# Tuning a minibinder against a four-helix bundle protein

The target was a four-helix bundle protein from Bacteroidota, possibly one domain of a longer chain. Its site comprised the N-terminus, a central loop and nearby helical surfaces, including a stretch toward the C-terminus.

Target sequence: MATIQSFEDLKVWQKSRILCNEIFDLITTGKFSKDFALVDQINKSSGSVMDNIAEGFGRMGNKEFINFLTYTYGSALECKSQLYRALDRKYMSKEKSEELFDLIEEIKKMTNALISYLGHSDLKGQKFKVRDNKKG

Starting design, a 77-residue minibinder: MKDLVESFLKKLERKLDKSDDDDDGDGVIDKAFDHIAKFVRSKAEKSNKSPKTLMFFLLTVINAIFDLFDRRRRRRR

This is the structural model for those sequences.
């Protein structure tokens, strides 16, 4: 079991990289490639999923990592919404859409778990939010 | 500590094999994270290890759990 030393070791980042590669394959071929506005939007949102994980990891174990992970979560939702538009415009098969939706759900679950444990675990100084109300 | 994580992963693997239900997978994942959070919390209180060291350990454990579930789901999709 490999110890985490860099953002490349994070499974959520690796899954996001796969998402970005899948999106690239979709937006560079067929009818999707001609929809310049949607191509631009989804390229940005999928890239943000991946890039915010890396940037947040660089902040290492503080509220800033959590903030960047919330950006990853939001970008994953944005990408999913844009994939619905791609599906409705018939840029991909239903089977491909199900694969990409499953991948996005995996990324969302991993991201949410990280946010939850980093935000509410004893590693962050548990319950200090309640006590900090006394220190005006 | 590696031995405890491997024991947890074996127990999770057995629960997944018994359950075959899709909706139980999310519940098992949540329960696994709760157990590991309690374990890491207990170790942090006893050891005075730096928060950064414990954070890397937590990330390592979370990664392993995700990898285990990912491999199991892909094999039977």
């Amino acid at each position: 079991m490999a110890t985490i030393q860099s953002f490349e070791d994070l499974k959520v980042w690796q899954k996001s990289r796969i998402l970005c590669n899948e999106i690239f394959d979709l937006i560079t071929t067929g009818k999707f490639s001609k929809d310049f506005a949607l191509v631009d939007q989804i390229n940005k949102s999928s890239g943000s999923v991946m890039d915010n994980i890396a940037e947040g990891f660089g902040r290492m174990g503080n509220k800033e990592f959590i903030n960047f992970l919330t950006y990853t979560y939001g970008s994953a939702l944005e990408c999913k919404s844009q994939l619905y538009r791609a599906l409705d415009r018939k840029y991909m098969s239903k089977e491909k859409s199900e694969e990409l939706f499953d991948l996005i759900e995996e990324i969302k679950k991993m991201t949410n778990a990280l946010i939850s444990y980093l935000g509410h675990s004893d590693l962050k100084g548990q319950k200090f939010k309640v006590r900090d109300n006394k220190k005006g | 500590m590696k031995d405890l994580v491997e024991s947890f992963l074996k127990k999770l693997e057995r629960k997944l094999d018994k359950s075959d239900d899709d909706d139980d997978g999310d519940g098992v994942i949540d329960k696994a994270f709760d157990h590991i959070a309690k374990f890491v919390r207990s170790k942090a209180e006893k050891s005075n290890k730096s928060p950064k060291t414990l954070m890397f350990f937590l990330l390592t454990v979370i990664n392993a759990i995700f990898d285990l579930f990912d491999r199991r789901r892909r094999r039977r999709r």

All structures and binding changes came from computation, and none was measured in the lab. Each mutant carried one or two swaps in the binder and was compared with the reference, the best design up to that point.

## 1. A37V

The A37V swap, in the binder's second helix, was predicted to be advantageous. The starting design could not be placed reliably on the target, whereas the mutant docked with Val37 against the target's Ala113 and Tyr117. Valine's two extra methyl groups probably gave the helix a better fit to this nonpolar surface. The mutant became the reference.

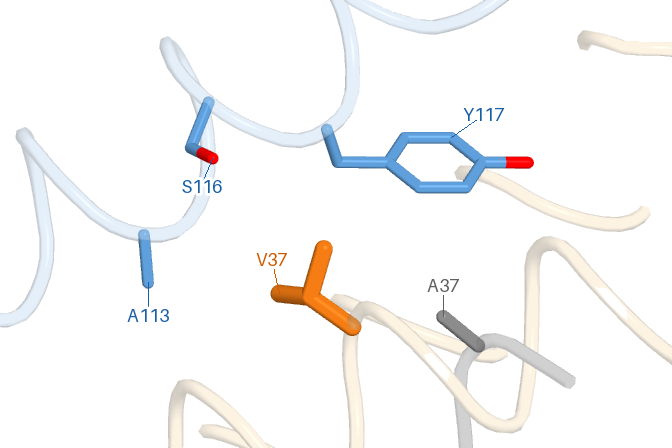
A37V near the target's Ala113, Ser116 and Tyr117, with the old side chain in gray, the new one in orange and target residues in blue. Only one of the repeated predictions is pictured each time, with dashes for its possible hydrogen bonds; some don't hold up in repeat predictions, and the text doesn't count them.

## 2. D67S

In the third helix, D67S was predicted to be tolerated, with no real gain or loss. Asp67 had formed a salt bridge with the target's Lys11, which the short, neutral serine only grazed. That charge pair seemed dispensable in this background. The reference stayed as it was.

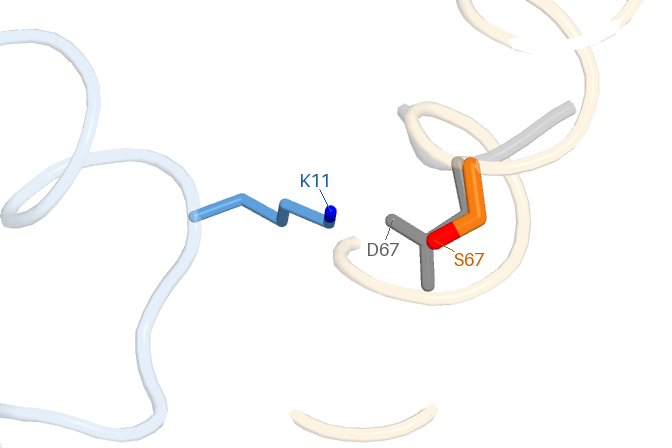
D67S beside the target's Lys11.

## 3. M55L

With M55L, also in the third helix, the modelled interaction was essentially unchanged. Met55 had rested against the target's Met60, Phe65 and Leu118, and leucine kept these partners while adding Tyr117. The patch apparently accepted either hydrophobic side chain. The swap was not carried forward.

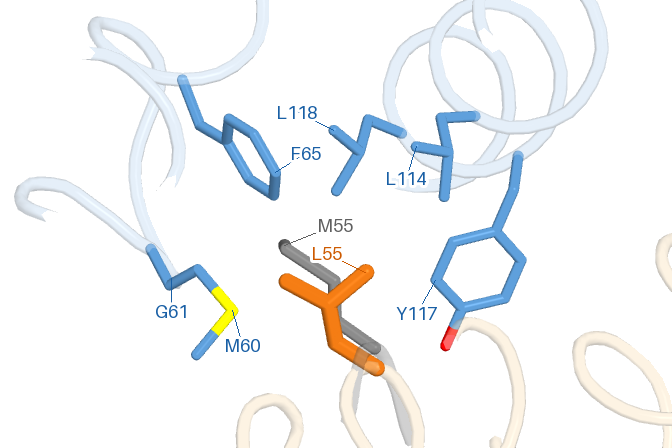
M55L among the target's Met60, Phe65, Tyr117 and Leu118.

## 4. L59R

The L59R mutant was expected to be a much weaker binder. Leu59, in the third helix, had nestled against the target's Leu10, Phe57 and Leu114, but with arginine there was no longer a dependable pose. Burying a long, charged side chain among hydrophobic residues was probably too costly. The swap was dropped.

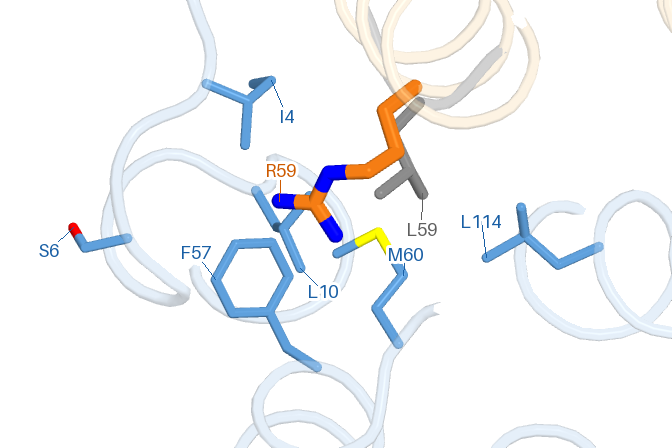
L59R, with the mutant laid onto the earlier design's pose, near the target's Leu10, Phe57 and Leu114.

## 5. F56L

The modelled interaction got stronger with F56L. In the third helix, Phe56 had touched the target's Phe57 and Met60, and leucine kept only Phe57. The binder's Arg41 also stopped leaning on the target's His120. These losses did not explain the gain, though a smaller side chain may have let the helix settle more comfortably. This mutant became the reference.

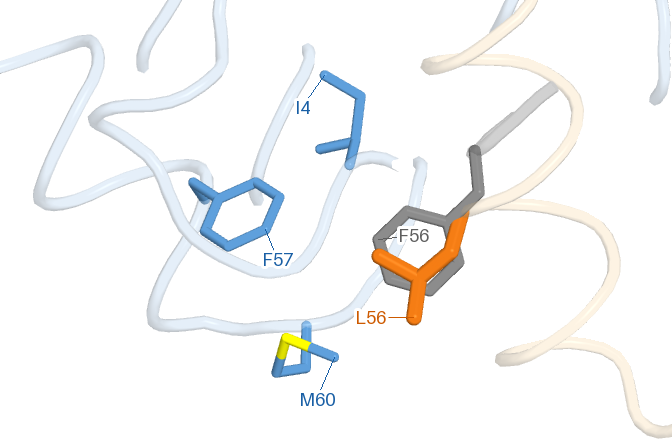
F56L near the target's Ile4, Phe57 and Met60.

## 6. L58W and R73Y

Two third-helix swaps, L58W and R73Y, were together predicted to be severely damaging. Leu58 had lain against the target's Tyr117, while tryptophan met Ser121 instead. Arg73 had formed a salt bridge with the target's Glu106, while tyrosine found no lasting partner. The pose shifted, and the binder's Arg74 took over the bridge. The bulky indole, the lost charge or both could have been responsible, and neither swap was kept.

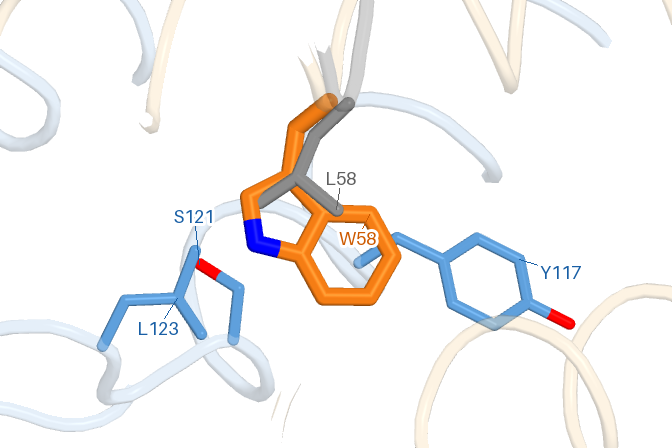
L58W near the target's Tyr117, Ser121 and Leu123.

## 7. V37M and D70Q

Combining V37M with D70Q weakened the modelled interaction. Met37 kept valine's contact with the target's Tyr117 and extended to Ser121. In the third helix, Asp70 had bridged the target's Lys11 and Lys15 while lying close to the like-charged Glu106. Glutamine replaced that repulsion with a hydrogen bond to Glu106 but gave up both bridges.

The pose moved, and the binder's Phe33 left the target's Ala113. Lost attraction at 70 or excess length at 37 might have been the cause. The reference was retained.

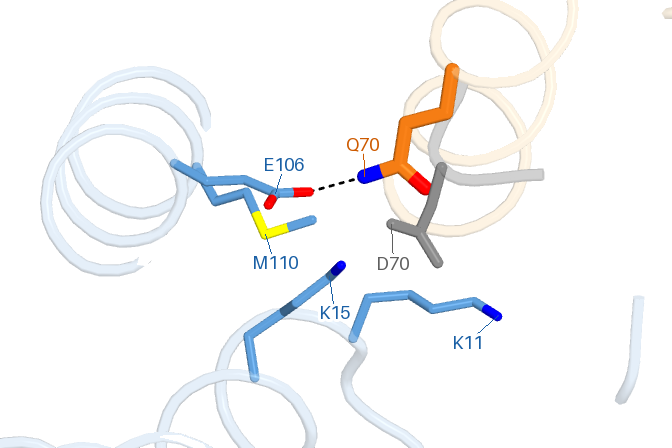
D70Q near the target's Lys11, Lys15 and Glu106.

## 8. F57S and L59V

The mutant carrying F57S and L59V in the third helix was expected to be a stronger binder. The binder's Phe57 had only brushed the target's Met1, and serine made no persistent contact. Leu59, by then against the target's Phe57 and Phe65, gave way to a valine against Met60 and Leu118.

Elsewhere, the binder's Glu6 gained a hydrogen bond to the target's Met1 backbone, Leu56 moved from the target's Phe57 to Thr3, and Leu58 reached Leu118. Contacts from the binder's Phe33 to Ala113 and Asn63 to Lys11 disappeared. The smaller side chains may have allowed better seating, but neither could be credited alone. Both entered the reference.

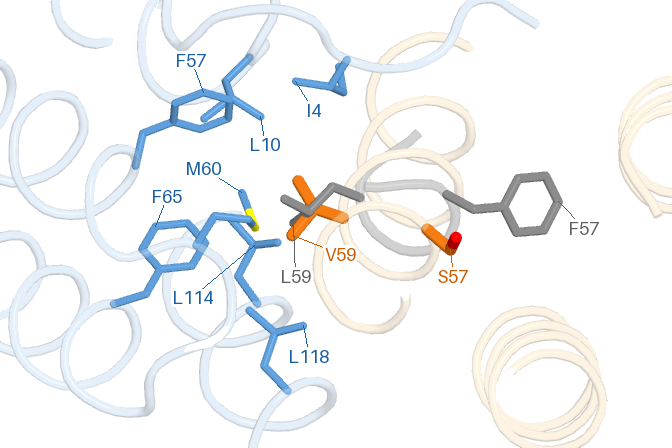
L59V and F57S, with the target's Phe57, Met60, Phe65 and Leu118.

## 9. F33H and K38M

In the second helix, F33H with K38M was predicted to be damaging. Like phenylalanine, His33 lay against the target's Tyr117, and it added a hydrogen bond to that residue and a contact with Arg131. Neither lysine nor methionine at 38 engaged the target consistently.

The pose changed, bringing the binder's Asp24 and Asp26 to the target's Lys109, and Ile29 to Ala113. However, the binder's Asp34 and Val37 lost Tyr117, and Glu6 lost its bond to Met1. The new contacts apparently did not make up for the old ones, and the pair was discarded.

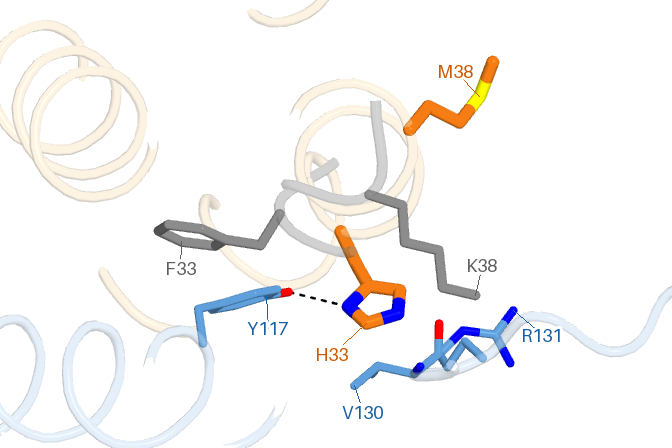
F33H and K38M, with the old binder laid onto the new pose, near the target's Tyr117, Val130 and Arg131.

## 10. R41E and D70E

The modelled interaction got much weaker with R41E and D70E. Arg41, in the second helix, had donated a hydrogen bond to the backbone of the target's Tyr117. Glutamate, which cannot normally donate one, bonded to the Ser121 backbone and touched Lys124 instead. Glu70 kept aspartate's bridge to the target's Lys15 but lost Lys11.

The binder's Leu56 also slid from the target's Thr3 and Ile4 to Phe57, and Val59 traded Met60 for Phe65. Two polar anchors had been disturbed at once, so their effects could not be separated. Neither swap was adopted.

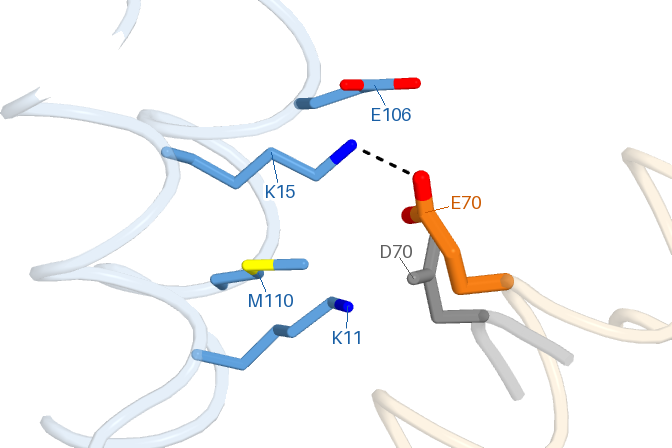
D70E near the target's Lys11, Lys15 and Glu106.

## 11. L9E

L9E, in the first helix, was predicted to be highly damaging. Leu9 had made only a glancing contact with the target's Met1, and glutamate made no stable one. Yet the binder's Val5 and Glu6 both lost hold of Met1 as well. Leucine may have helped position its helix, showing how a residue can matter beyond its own contacts. The reference kept Leu9.

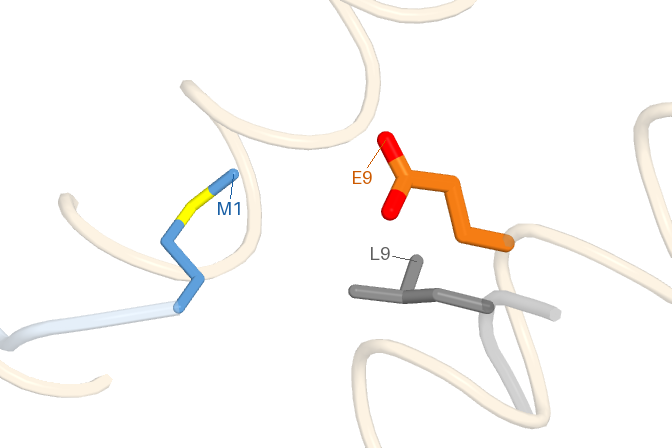
L9E near the target's Met1.

## 12. S57N and D70E

Pairing S57N with D70E gave a mutant expected to be a weaker binder. Asn57 just reached the target's Thr3, where serine had no regular partner, and Glu70 preserved the bridges to both Lys11 and Lys15. The binder's Leu56 again left the target's Thr3 and Ile4 for Phe57. That slippage may have outweighed new contacts from the binder's Leu9 to Met1 and Arg41 to the Leu118 backbone. Both swaps were set aside.

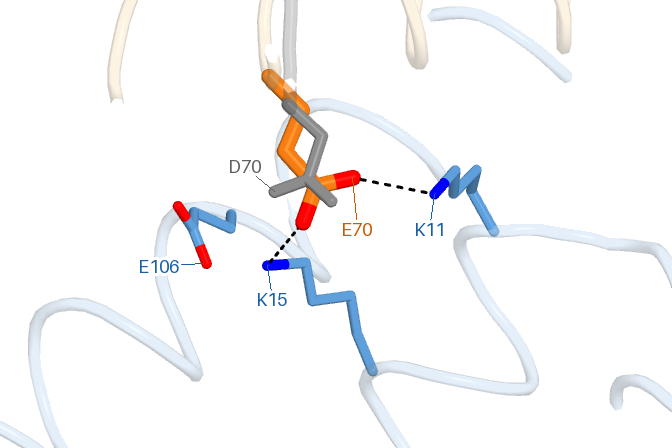
D70E with the target's Lys11, Lys15 and Glu106.

## 13. R41L and K52S

R41L together with K52S sharply weakened the modelled interaction. Leu41 touched the target's Ser121 but could not replace arginine's hydrogen bond to the Tyr117 backbone. In the third helix, Lys52 had lain along the target's Met60, which serine scarcely reached. The binder's Asp34 also lost its bond to Tyr117, and Leu56 left Thr3 and Ile4. Both helices seemed to have loosened their grip, and the reference stood.

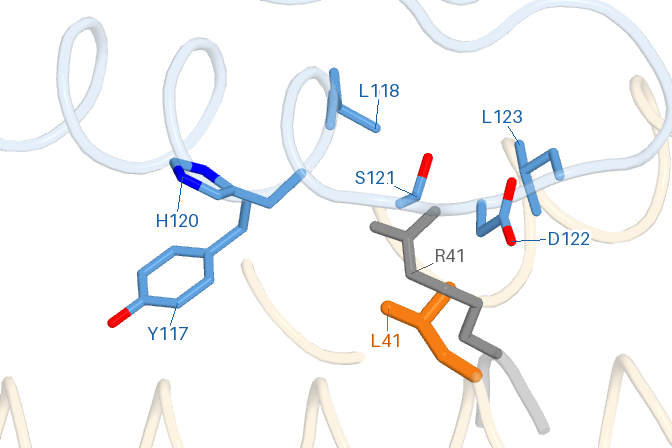
R41L near the target's Tyr117, His120 and Ser121.

## 14. A64V

The third-helix swap A64V was predicted to be damaging. Alanine and valine both packed against the target's Met1, but in the mutant Leu56 exchanged the target's Thr3 and Ile4 for Phe57, and Val59 lost Met60. The space beside Met1 was probably tight enough for a branched side chain to nudge the helix out of place. Ala64 was retained.

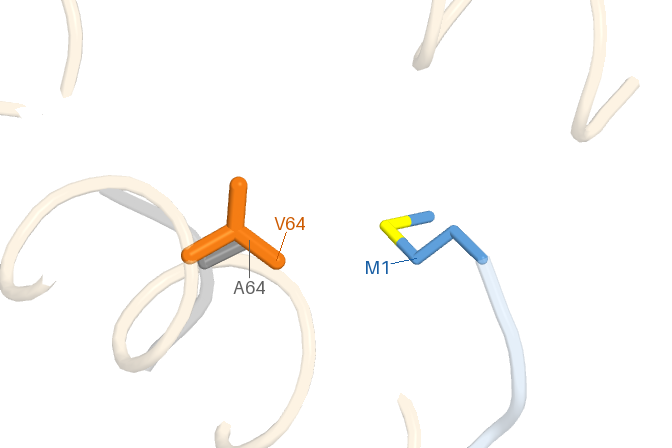
A64V beside the target's Met1.

## 15. R41L and D67S

With R41L and D67S, the mutant was expected to be a far weaker binder. Leu41 again settled on the target's Ser121, and the hydrogen bonds to Tyr117 from both Arg41 and Asp34 were lost. Ser67 gave up aspartate's salt bridge to the target's Lys11. Because D67S alone had been tolerated, R41L was the likelier cause, although that comparison involved an earlier reference. The pair was not kept.

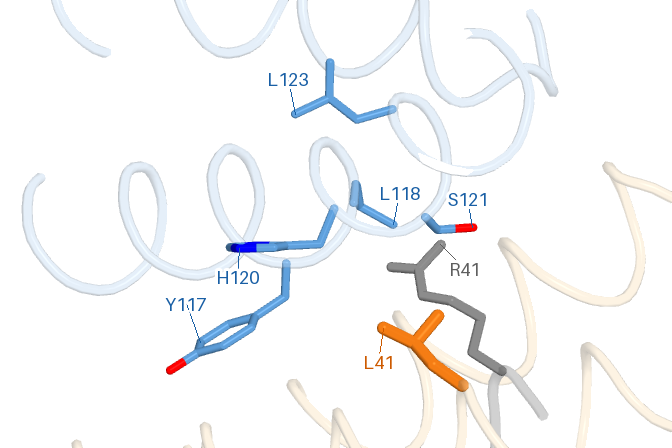
R41L with the target's Tyr117, Leu118 and Ser121.

## 16. E6L

The modelled interaction got weaker with E6L in the first helix. Glu6 had packed against the target's Met1 and hydrogen-bonded to its backbone, whereas leucine did neither. The binder's Met55 moved from the target's Phe65 to Phe57 and Asn62, and Leu56 came away from Thr3 and Ile4. The carboxylate had probably helped tether the target's N-terminus, so the reference's Glu6 remained the better fit.

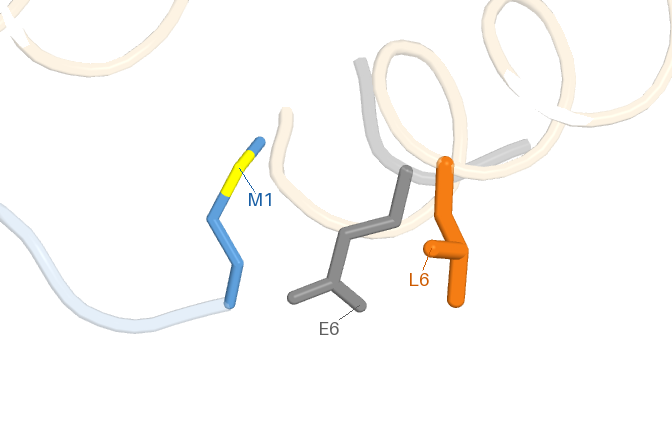
E6L near the target's Met1.

## 17. K2E and F33L

K2E in the first helix and F33L in the second were jointly predicted to be advantageous. Lys2 had no consistent partner, while Glu2 lightly touched the target's Met1 and Thr3. Leu33 preserved phenylalanine's packing on the target's Tyr117. The binder's Asp30 gained a salt bridge to the target's Lys109 and Lys52 reached Gly61, though Phe66 lost Lys11 and Leu114. A compact leucine may have eased the second helix toward Lys109, but neither swap was tested alone. This mutant became the reference.

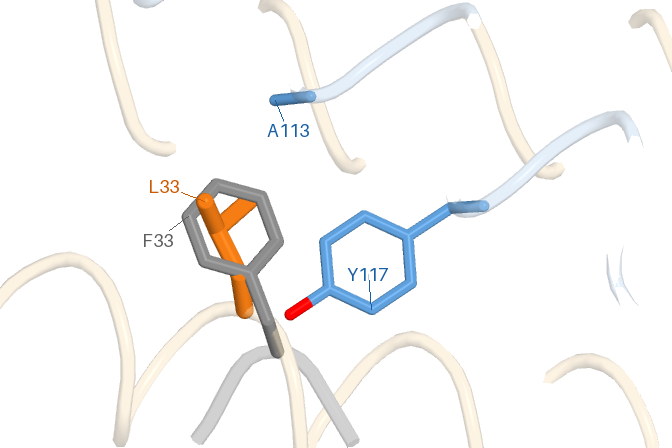
F33L near the target's Ala113 and Tyr117.

## The resulting design

The best design overall carried K2E, F33L, A37V, F56L, F57S and L59V. It had a confidently modelled interface and was expected to be a much stronger binder than the starting design.

Final sequence: MEDLVESFLKKLERKLDKSDDDDDGDGVIDKALDHIVKFVRSKAEKSNKSPKTLMLSLVTVINAIFDLFDRRRRRRR

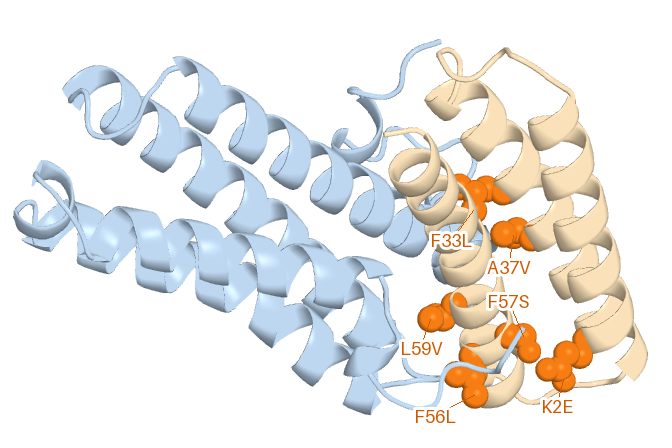
The whole final complex, with the target in pale blue, the binder in pale orange and side chains that differ from the start as orange spheres.

## What this target wants from a binder

The predictions favored a hydrophobic center built from modestly sized side chains. The binder's Met55, Leu56, Leu58, Val59 and Ile62 together covered the target's Ile4, Met60, Phe65, Leu114 and Leu118. Leucine was preferred to phenylalanine at 56, while 55 accepted methionine or leucine.

Around the target's Tyr117, they favored nonpolar packing from binder positions 33 and 37, with hydrogen bonds from Asp34 and Arg41. At the target's N-terminus, they favored Glu6, a hydrophobic residue at 9 and a small one at 64. The binder's Thr60 and Asn63 added bonds to the target's backbone, though neither was varied.

At the rim, the preferred design matched charges, pairing its Asp30 with Lys109, Asp70 with Lys11 and Lys15, and Arg73 with Glu106. The bridge from Asp67 looked less important.

The clearest things to avoid, according to the predictions, were arginine at 59, glutamate at 9, leucine at 6 and added bulk at 64. Every mutant that replaced Arg41 or Asp70 also fared worse, as did the one with tryptophan at 58, but each carried a second swap, so those warnings were less certain.